Scientist: The target is the RNA-binding protein KhpA from Actinomycetota: MRMDTAETIGTDQAASSMPSDKVADLVEYIVCGLVDDEDAVALDVTDSASDTLIEVSCAEQDAGRIIGRHGRTIKAIRTLARALGQRVGTAVEVEVLG

The starting nanobody is: EVQLLESGGGEVQPGGSLRLSCAASGFTISDYTMSWYRQAPGKQREWVSVIIEDGETFYAESVKGRFTISRDNAKNTLYLQMSSLRAEDTAVYYCAKSNDDDEFGQPSGPDYWGQGTLVTVKP

Structure prediction before any mutation:
């Protein structure tokens, strides 16, 4: 497999799916349902060979909605994200940036 | 009766450091989500940092890597260690407690606020 072919297929795979795409879609779906300002929600996904870091940015007034009382909401998001990540072959971490 | 008393504010040069304290009484700080907010002149109060009951911490992007929230449960005191201070960090800093019965983490969410302590970073 050549890098050029992989990069071309990677572009097509970015249009189709990466293992982390399902996890990022899940996290984005939940977060957008929790916040007041959906348009300010952005996910920065960093993939490595076996790990995925999802950094969630939002409007400042929405950070608490993602974190939730006693941190229960962000912990639930992480639990689901990690479970799906394990199923698709990546160890997932989710961080919230206010 | 819940009381929060901030201290440790003052004037500092850019790049300097300060440590803010919030002495709490009337409740045990480790049982609640505790946070720091700040309000610059002419601006709305904004969230800075939070420490939740299990000790996990979260930060506004503007302060991440420069500020550290912590608590001393034996002294019932919340701290904000500020380093690499910039002019835009000039504000009144508030300690806040989220009520168990209320939503937390928003500028309008915490039910109890301290009086604030002023931090001035000289231009």
């Amino acid at each position: 497999m050549r890098m050029d072919t992989a990069e071309t297929i990677g572009t097509d795979q970015a249009a189709s799916s990466m293992p982390s795409d399902k996890v990022a879609d899940l996290v984005e779906y939940i977060v957008c349902g929790l916040v007041d300002d959906e348009d300010a929600v952005a996910l920065d996904v960093t993939d490595s060979a076996s790990d995925t870091l999802i950094e969630v940015s939002c409007a400042e007034q929405d950070a608490g909605r993602i974190i939730g009382r006693h941190g229960r909401t962000i912990k639930a998001i992480r639990t689901l994200a990690r479970a799906l990540g394990q199923r698709v072959g990546t160890a997932v971490e989710v961080e919230v940036l206010g | 009766e819940v009381q929060l008393l901030e201290s440790g504010g003052g004037e500092v040069q850019p790049g300097g450091s300060l440590r803010l304290s919030c002495a709490a009484s009337g409740f045990t700080i480790s049982d609640y989500t505790m946070s720091w907010y700040r309000q610059a002149p002419g601006k709305q109060r904004e969230w800075v940092s939070v420490i939740i009951e299990d000790g996990e911490t979260f930060y506004a992007e503007s302060v991440k890597g420069r500020f550290t929230i912590s608590r001393d449960n034996a002294k019932n005191t919340l701290y904000l260690q500020m380093s690499s201070l910039r002019a835009e960090d000039t504000a009144v800093y508030y300690c806040a407690k989220s009520n168990d019965d209320d939503e937390f983490g928003q500028p309008s969410g915490p039910d109890y606020w301290g009086q604030g302590t002023l931090v001035t970073v000289k231009p």

Numbering each chain sequentially, where do they meet?

Colleague: Mainly along target residues Glu60 to Arg78 and a strand ending at Gly98. Binder Trp47 lies against target Ala63 and Gly98, while binder Asp54 and Glu56 form salt bridges with target Lys75 and Arg78. All structures and binding changes here are computed, not measured.

Scientist: What's the verdict on Phe58Leu, in the binder's CDR2?

Colleague: Unfavourable, with far weaker predicted binding. Phe58 rests against target Ile67 and Ile74, and the mutant cannot be placed reliably. Leucine may be too small to cover that hydrophobic patch.

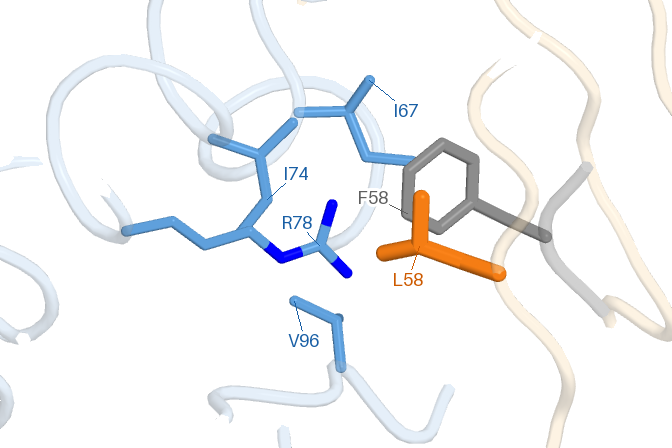
Phe58Leu, with the old side chain gray, the new one orange, and target Ile67, Ile74, Arg78 and Val96 blue. Throughout, dashed lines are the polar contacts of just the one model drawn; the description keeps to bonds found in a majority of the models.

Scientist: Would Asp101Ala, in CDR3, make a stronger or weaker binder?

Colleague: Stronger, by prediction, so it becomes the parent sequence for further replacements. Aspartate grazes target Arg69, whereas alanine brushes Gly64, Ile67 and Gly68. Binder Asp100 gains contact with Arg69, while binder Glu53 loosens from target His70. A small, neutral residue may help this acidic loop settle.

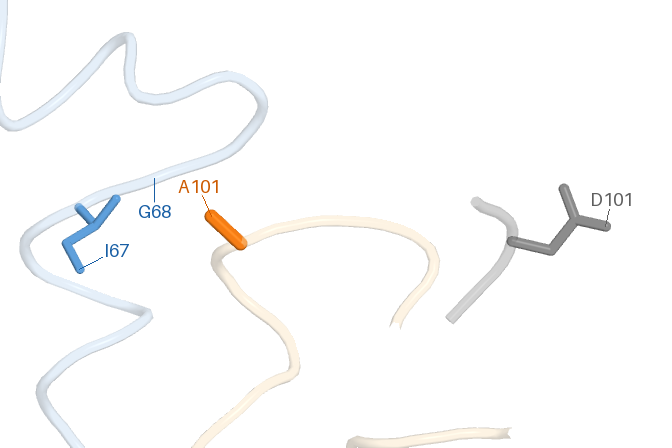
Asp101Ala near target Ile67 and Gly68, with the old binder laid onto the new pose.

Scientist: I only have budget for improvements. Does Ile52Thr qualify?

Colleague: It doesn't; predicted binding drops sharply. This CDR2 isoleucine only skims target Ile67, His70 and Gly71, yet the mutant has no dependable pose. Such light contacts don't explain the loss.

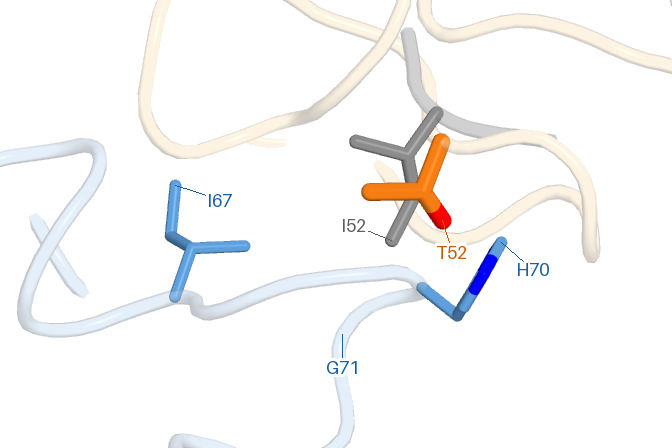
Ile52Thr near target Ile67, His70 and Gly71.

Scientist: What consequence does Glu53Lys + Phe58Met have?

Colleague: Modelled binding becomes much weaker. In the parent sequence, Glu53 grazes target His70 and Phe58 covers target Ile67 and Val96. The mutant's placement is uncertain, and either the charge reversal or the lost ring could be responsible.

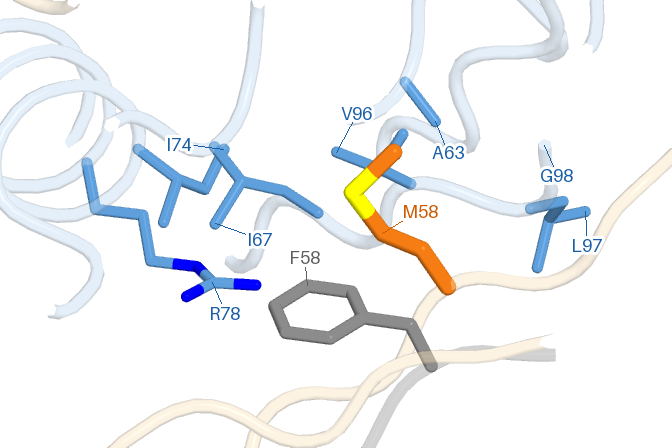
Phe58Met near target Ile67, Ile74 and Val96.

Scientist: What's the verdict on Ile52Tyr + Asp54Trp + Asp102Gln?

Colleague: Very unfavourable in the prediction, with no convincing complex. The mutant removes the acid that pairs with target Lys75, adds two bulky rings to CDR2, and neutralises the CDR3 residue lying against target Gly68 and Arg69. Their effects can't be separated.

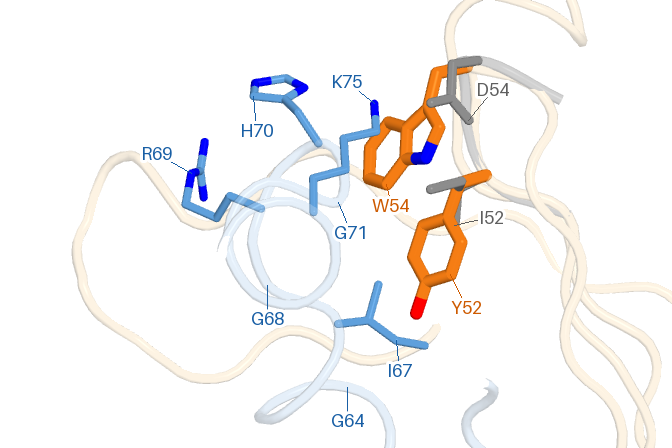
Ile52Tyr + Asp54Trp laid onto the earlier pose, near target Ile67, His70 and Lys75.

Scientist: With Asp102His alone, is the binder stronger or weaker?

Colleague: Neither; computed binding is comparable, and the parent sequence stays. Aspartate sits against target Gly68 and Arg69, while histidine makes glancing contact with those, Gly64 and Arg65. The negative charge seems dispensable here.

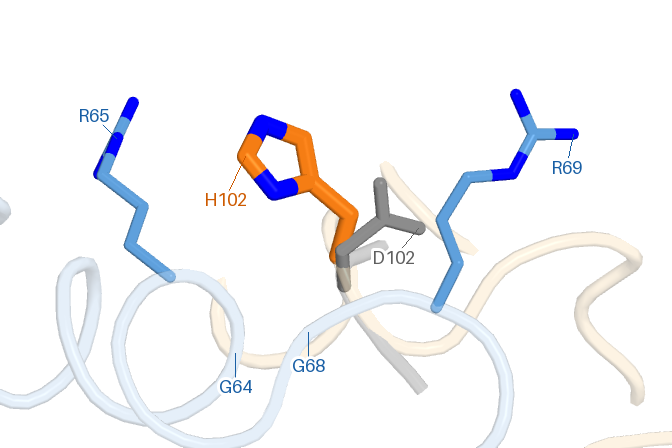
Asp102His near target Gly64, Arg65, Gly68 and Arg69.

Scientist: Does Phe58Met + Gln106Pro earn a place in my budget?

Colleague: No; expected binding falls steeply, and no clear pose emerges. The ring against target Ile67 and Val96 is removed again. Binder Gln106 only brushes target Gln61 and Arg65, but proline could also distort CDR3.

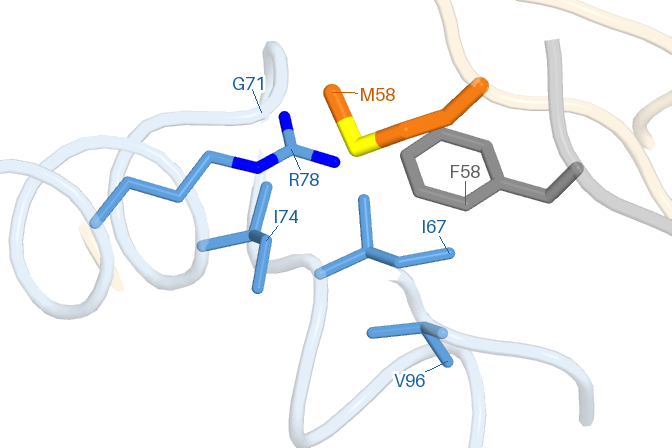
Phe58Met near target Ile67, Gly71, Ile74, Arg78 and Val96.

Scientist: What does Asp102Glu + Gln106Arg do to binding?

Colleague: It becomes stronger in the model, and both replacements join the parent sequence. Glu102 keeps the contacts with target Gly68 and Arg69 and adds a backbone hydrogen bond with Arg65. Where glutamine hardly engages, Arg106 forms salt bridges with target Asp36 and Asp62 and hydrogen-bonds to the Gln61 backbone, plausibly outweighing repulsion from nearby Arg65. Binder Glu103 also pairs with Arg65, though binder Asp100 loses its salt bridge to Arg69.

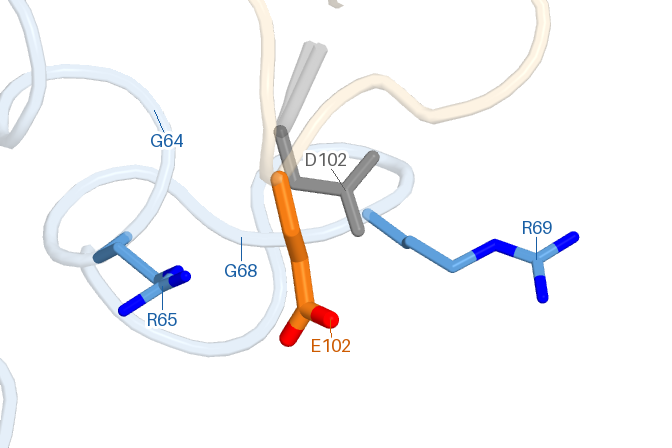
Asp102Glu near target Gly64, Arg65, Gly68 and Arg69.

Scientist: What's the verdict on the reversal, Arg106Gln?

Colleague: Unfavourable, with weaker predicted binding. The bridges to target Asp36 and Asp62 vanish, as do the bonds from binder Glu102 and Glu103 to target Arg65, although binder Asp100 regains target Arg69. This isolates a benefit from arginine in this background.

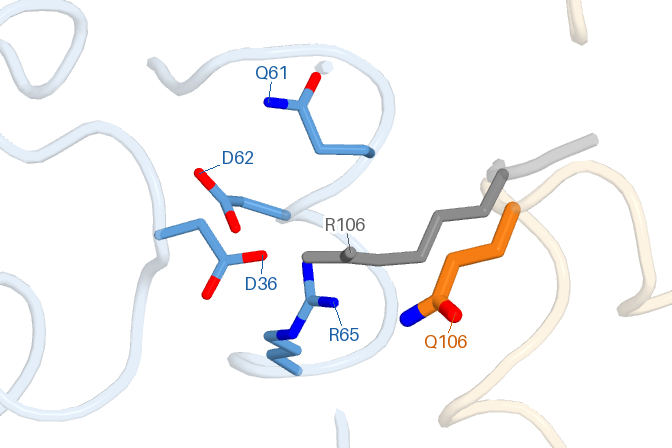
Arg106Gln near target Asp36, Gln61, Asp62 and Arg65.

Scientist: Would you call Thr33Val + Phe104Ile stronger or weaker?

Colleague: Stronger, as modelled, and both are kept. Position 33, in CDR1, makes no lasting target contact either way. Binder Phe104 presses against target Ala63, Gly64 and Ile67, whereas isoleucine only skims that helix. Binder Phe58 shifts from target Val96 to Ile74, and binder Lys64 and Asp100 regain target Glu95 and Arg69, while binder Trp47 loses a hydrogen bond to target Glu60. Less bulk may let the interface resettle, but neither replacement can be credited alone.

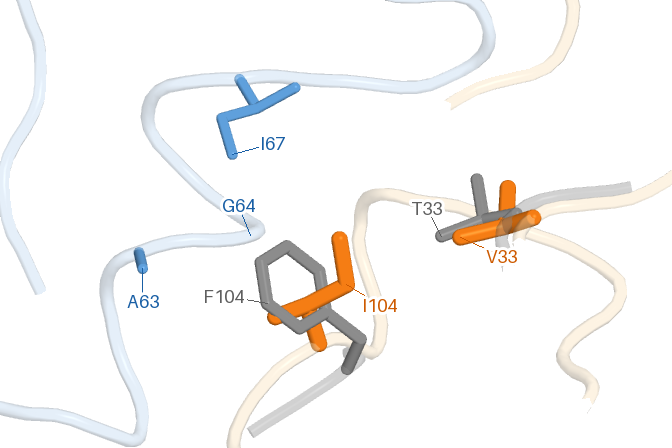
Thr33Val + Phe104Ile, with target Ala63, Gly64 and Ile67.

Scientist: Does Asp31Ser + Arg106Gln qualify as an improvement?

Colleague: It doesn't; predicted binding is about flat, so neither is kept. Position 31, in CDR1, has no steady contact before or after. Gln106 still meets target Gln61 but lacks both salt bridges. The contacts don't explain why that costs so little here.

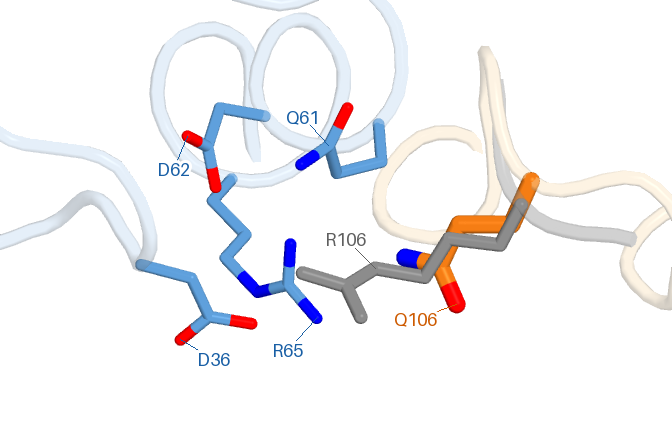
Arg106Gln near target Asp36, Gln61, Asp62 and Arg65.

Scientist: What follows from Phe58Tyr + Arg106His?

Colleague: Computed binding becomes far weaker. Tyr58 keeps target Ile67 but trades Ile74 for Val96. His106 hydrogen-bonds to target Gln61 and Arg65 without bridging Asp36 and Asp62. Both the lost charge and a hydroxyl in a hydrophobic patch may contribute.

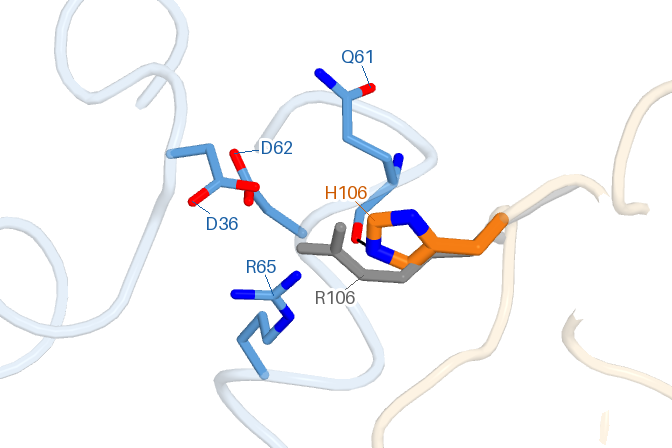
Arg106His near target Asp36, Gln61, Asp62 and Arg65.

Scientist: And the verdict on Asp100Pro + Gly105Leu?

Colleague: Unfavourable, with much weaker expected binding and no trustworthy pose. In the parent sequence, Asp100 leans on target Arg69, and Gly105 grazes target Glu60 and Gln61. Adding proline and removing glycine both restrict the backbone, perhaps keeping CDR3 from fitting.

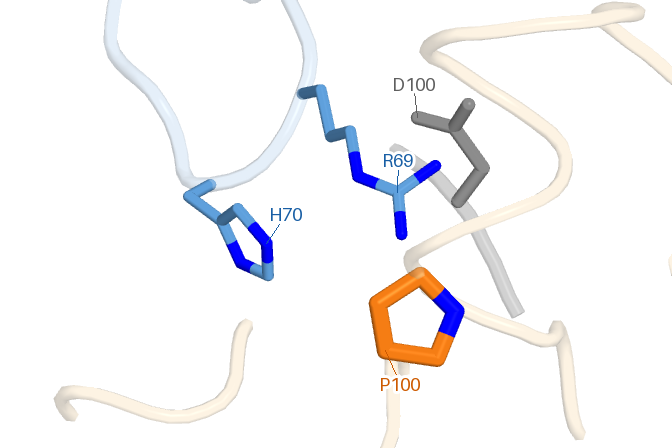
Asp100Pro laid onto the earlier pose, near target Arg69 and His70.

Scientist: Is Asp100Ser + Ile104Val + Pro110Val stronger or weaker?

Colleague: Stronger by prediction, and all three enter the parent sequence. Ser100 only brushes target Arg69, and position 110 still makes no steady contact. Compared with isoleucine, Val104 sits more firmly against target Ile67 and gains a backbone hydrogen bond with Gly64. Binder Phe58 adds target Val96, while binder Lys64 and Glu102 lose target Glu95 and Arg65. The shorter valine may let the loop approach the helix, though its share isn't isolated.

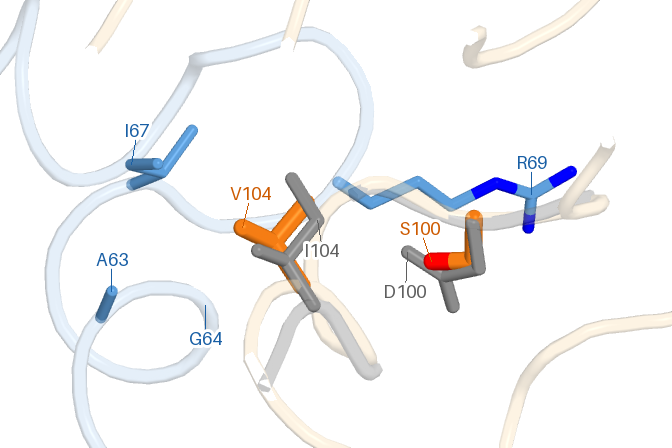
Asp100Ser + Ile104Val near target Ala63, Gly64, Ile67 and Arg69.

Scientist: Is Glu53Pro + Arg106Gln worth my budget?

Colleague: No; modelled binding goes down. Pro53 gives up a faint contact with target His70. Gln106 holds target Gln61 but loses the bridges to Asp36 and Asp62. That may account for it, or proline may disturb CDR2.

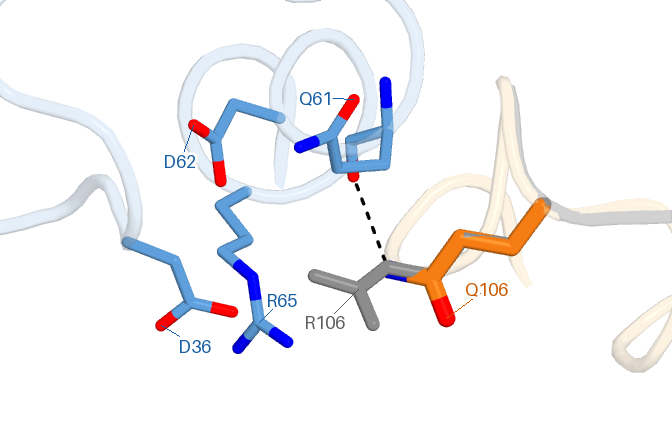
Arg106Gln near target Asp36, Gln61, Asp62 and Arg65.

Scientist: What consequence does Ser100Tyr + Val104Ser have?

Colleague: Predicted binding becomes much weaker, leaving the pose unresolved. Serine lacks the hydrophobic surface that valine offers target Ile67, and tyrosine may crowd the loop near target Arg69. Either could matter.

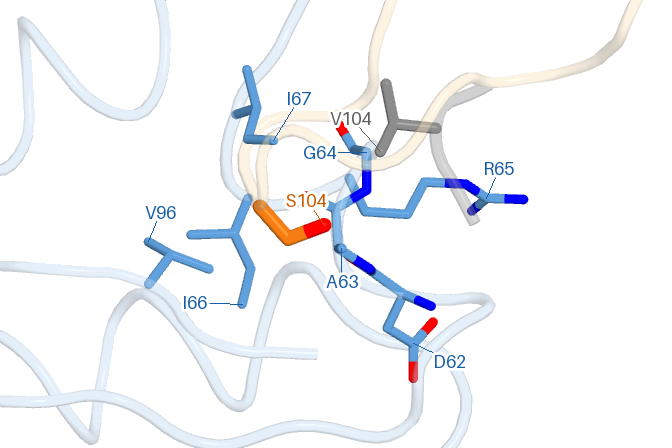
Val104Ser laid onto the earlier pose, near target Ala63, Gly64 and Ile67.

Scientist: Which design comes out best?

Colleague: The one carrying Thr33Val + Asp100Ser + Asp101Ala + Asp102Glu + Phe104Val + Gln106Arg + Pro110Val. It is predicted to bind far better than the start, with a confidently modelled interface: EVQLLESGGGEVQPGGSLRLSCAASGFTISDYVMSWYRQAPGKQREWVSVIIEDGETFYAESVKGRFTISRDNAKNTLYLQMSSLRAEDTAVYYCAKSNSAEEVGRPSGVDYWGQGTLVTVKP

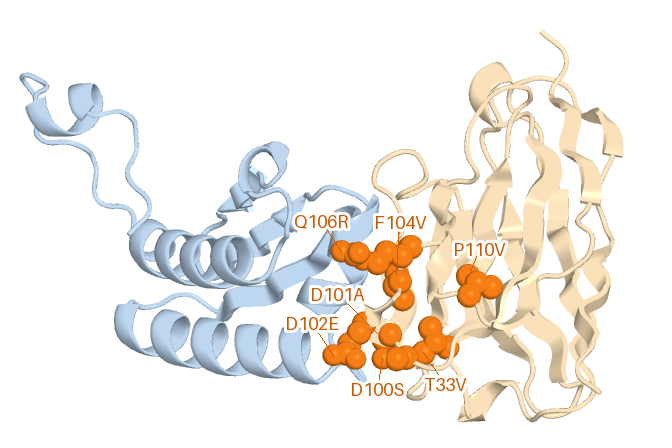
The final complex, target pale blue and binder pale orange, with side chains that differ from the start as orange spheres.

Scientist: So what does this target want from a binder?

Colleague: The predictions favour a hydrophobic centre ringed by complementary charges. Binder Phe58 covers target Ile67, Ile74 and Val96, while a compact nonpolar residue at 104 meets Ile67 and bonds through its backbone to target Gly64. Around them, binder Arg106 pairs with target Asp36 and Asp62, though its benefit varies with context, and binder Asp54 and Glu56 pair with target Lys75 and Arg78. Alanine suits binder position 101, beside Glu102, which lies against target Gly68 and Arg69. Binder Trp47, Tyr59, Glu61 and Lys64 hold the target's terminal strand, but their alternatives are untested.

The predictions argue against replacing Phe58 or putting threonine at 52. Less certainly, since these come only in combinations, they disfavour bulky rings at 52, 54 or 100, prolines at 53, 100 or 106, leucine at 105 and serine at 104.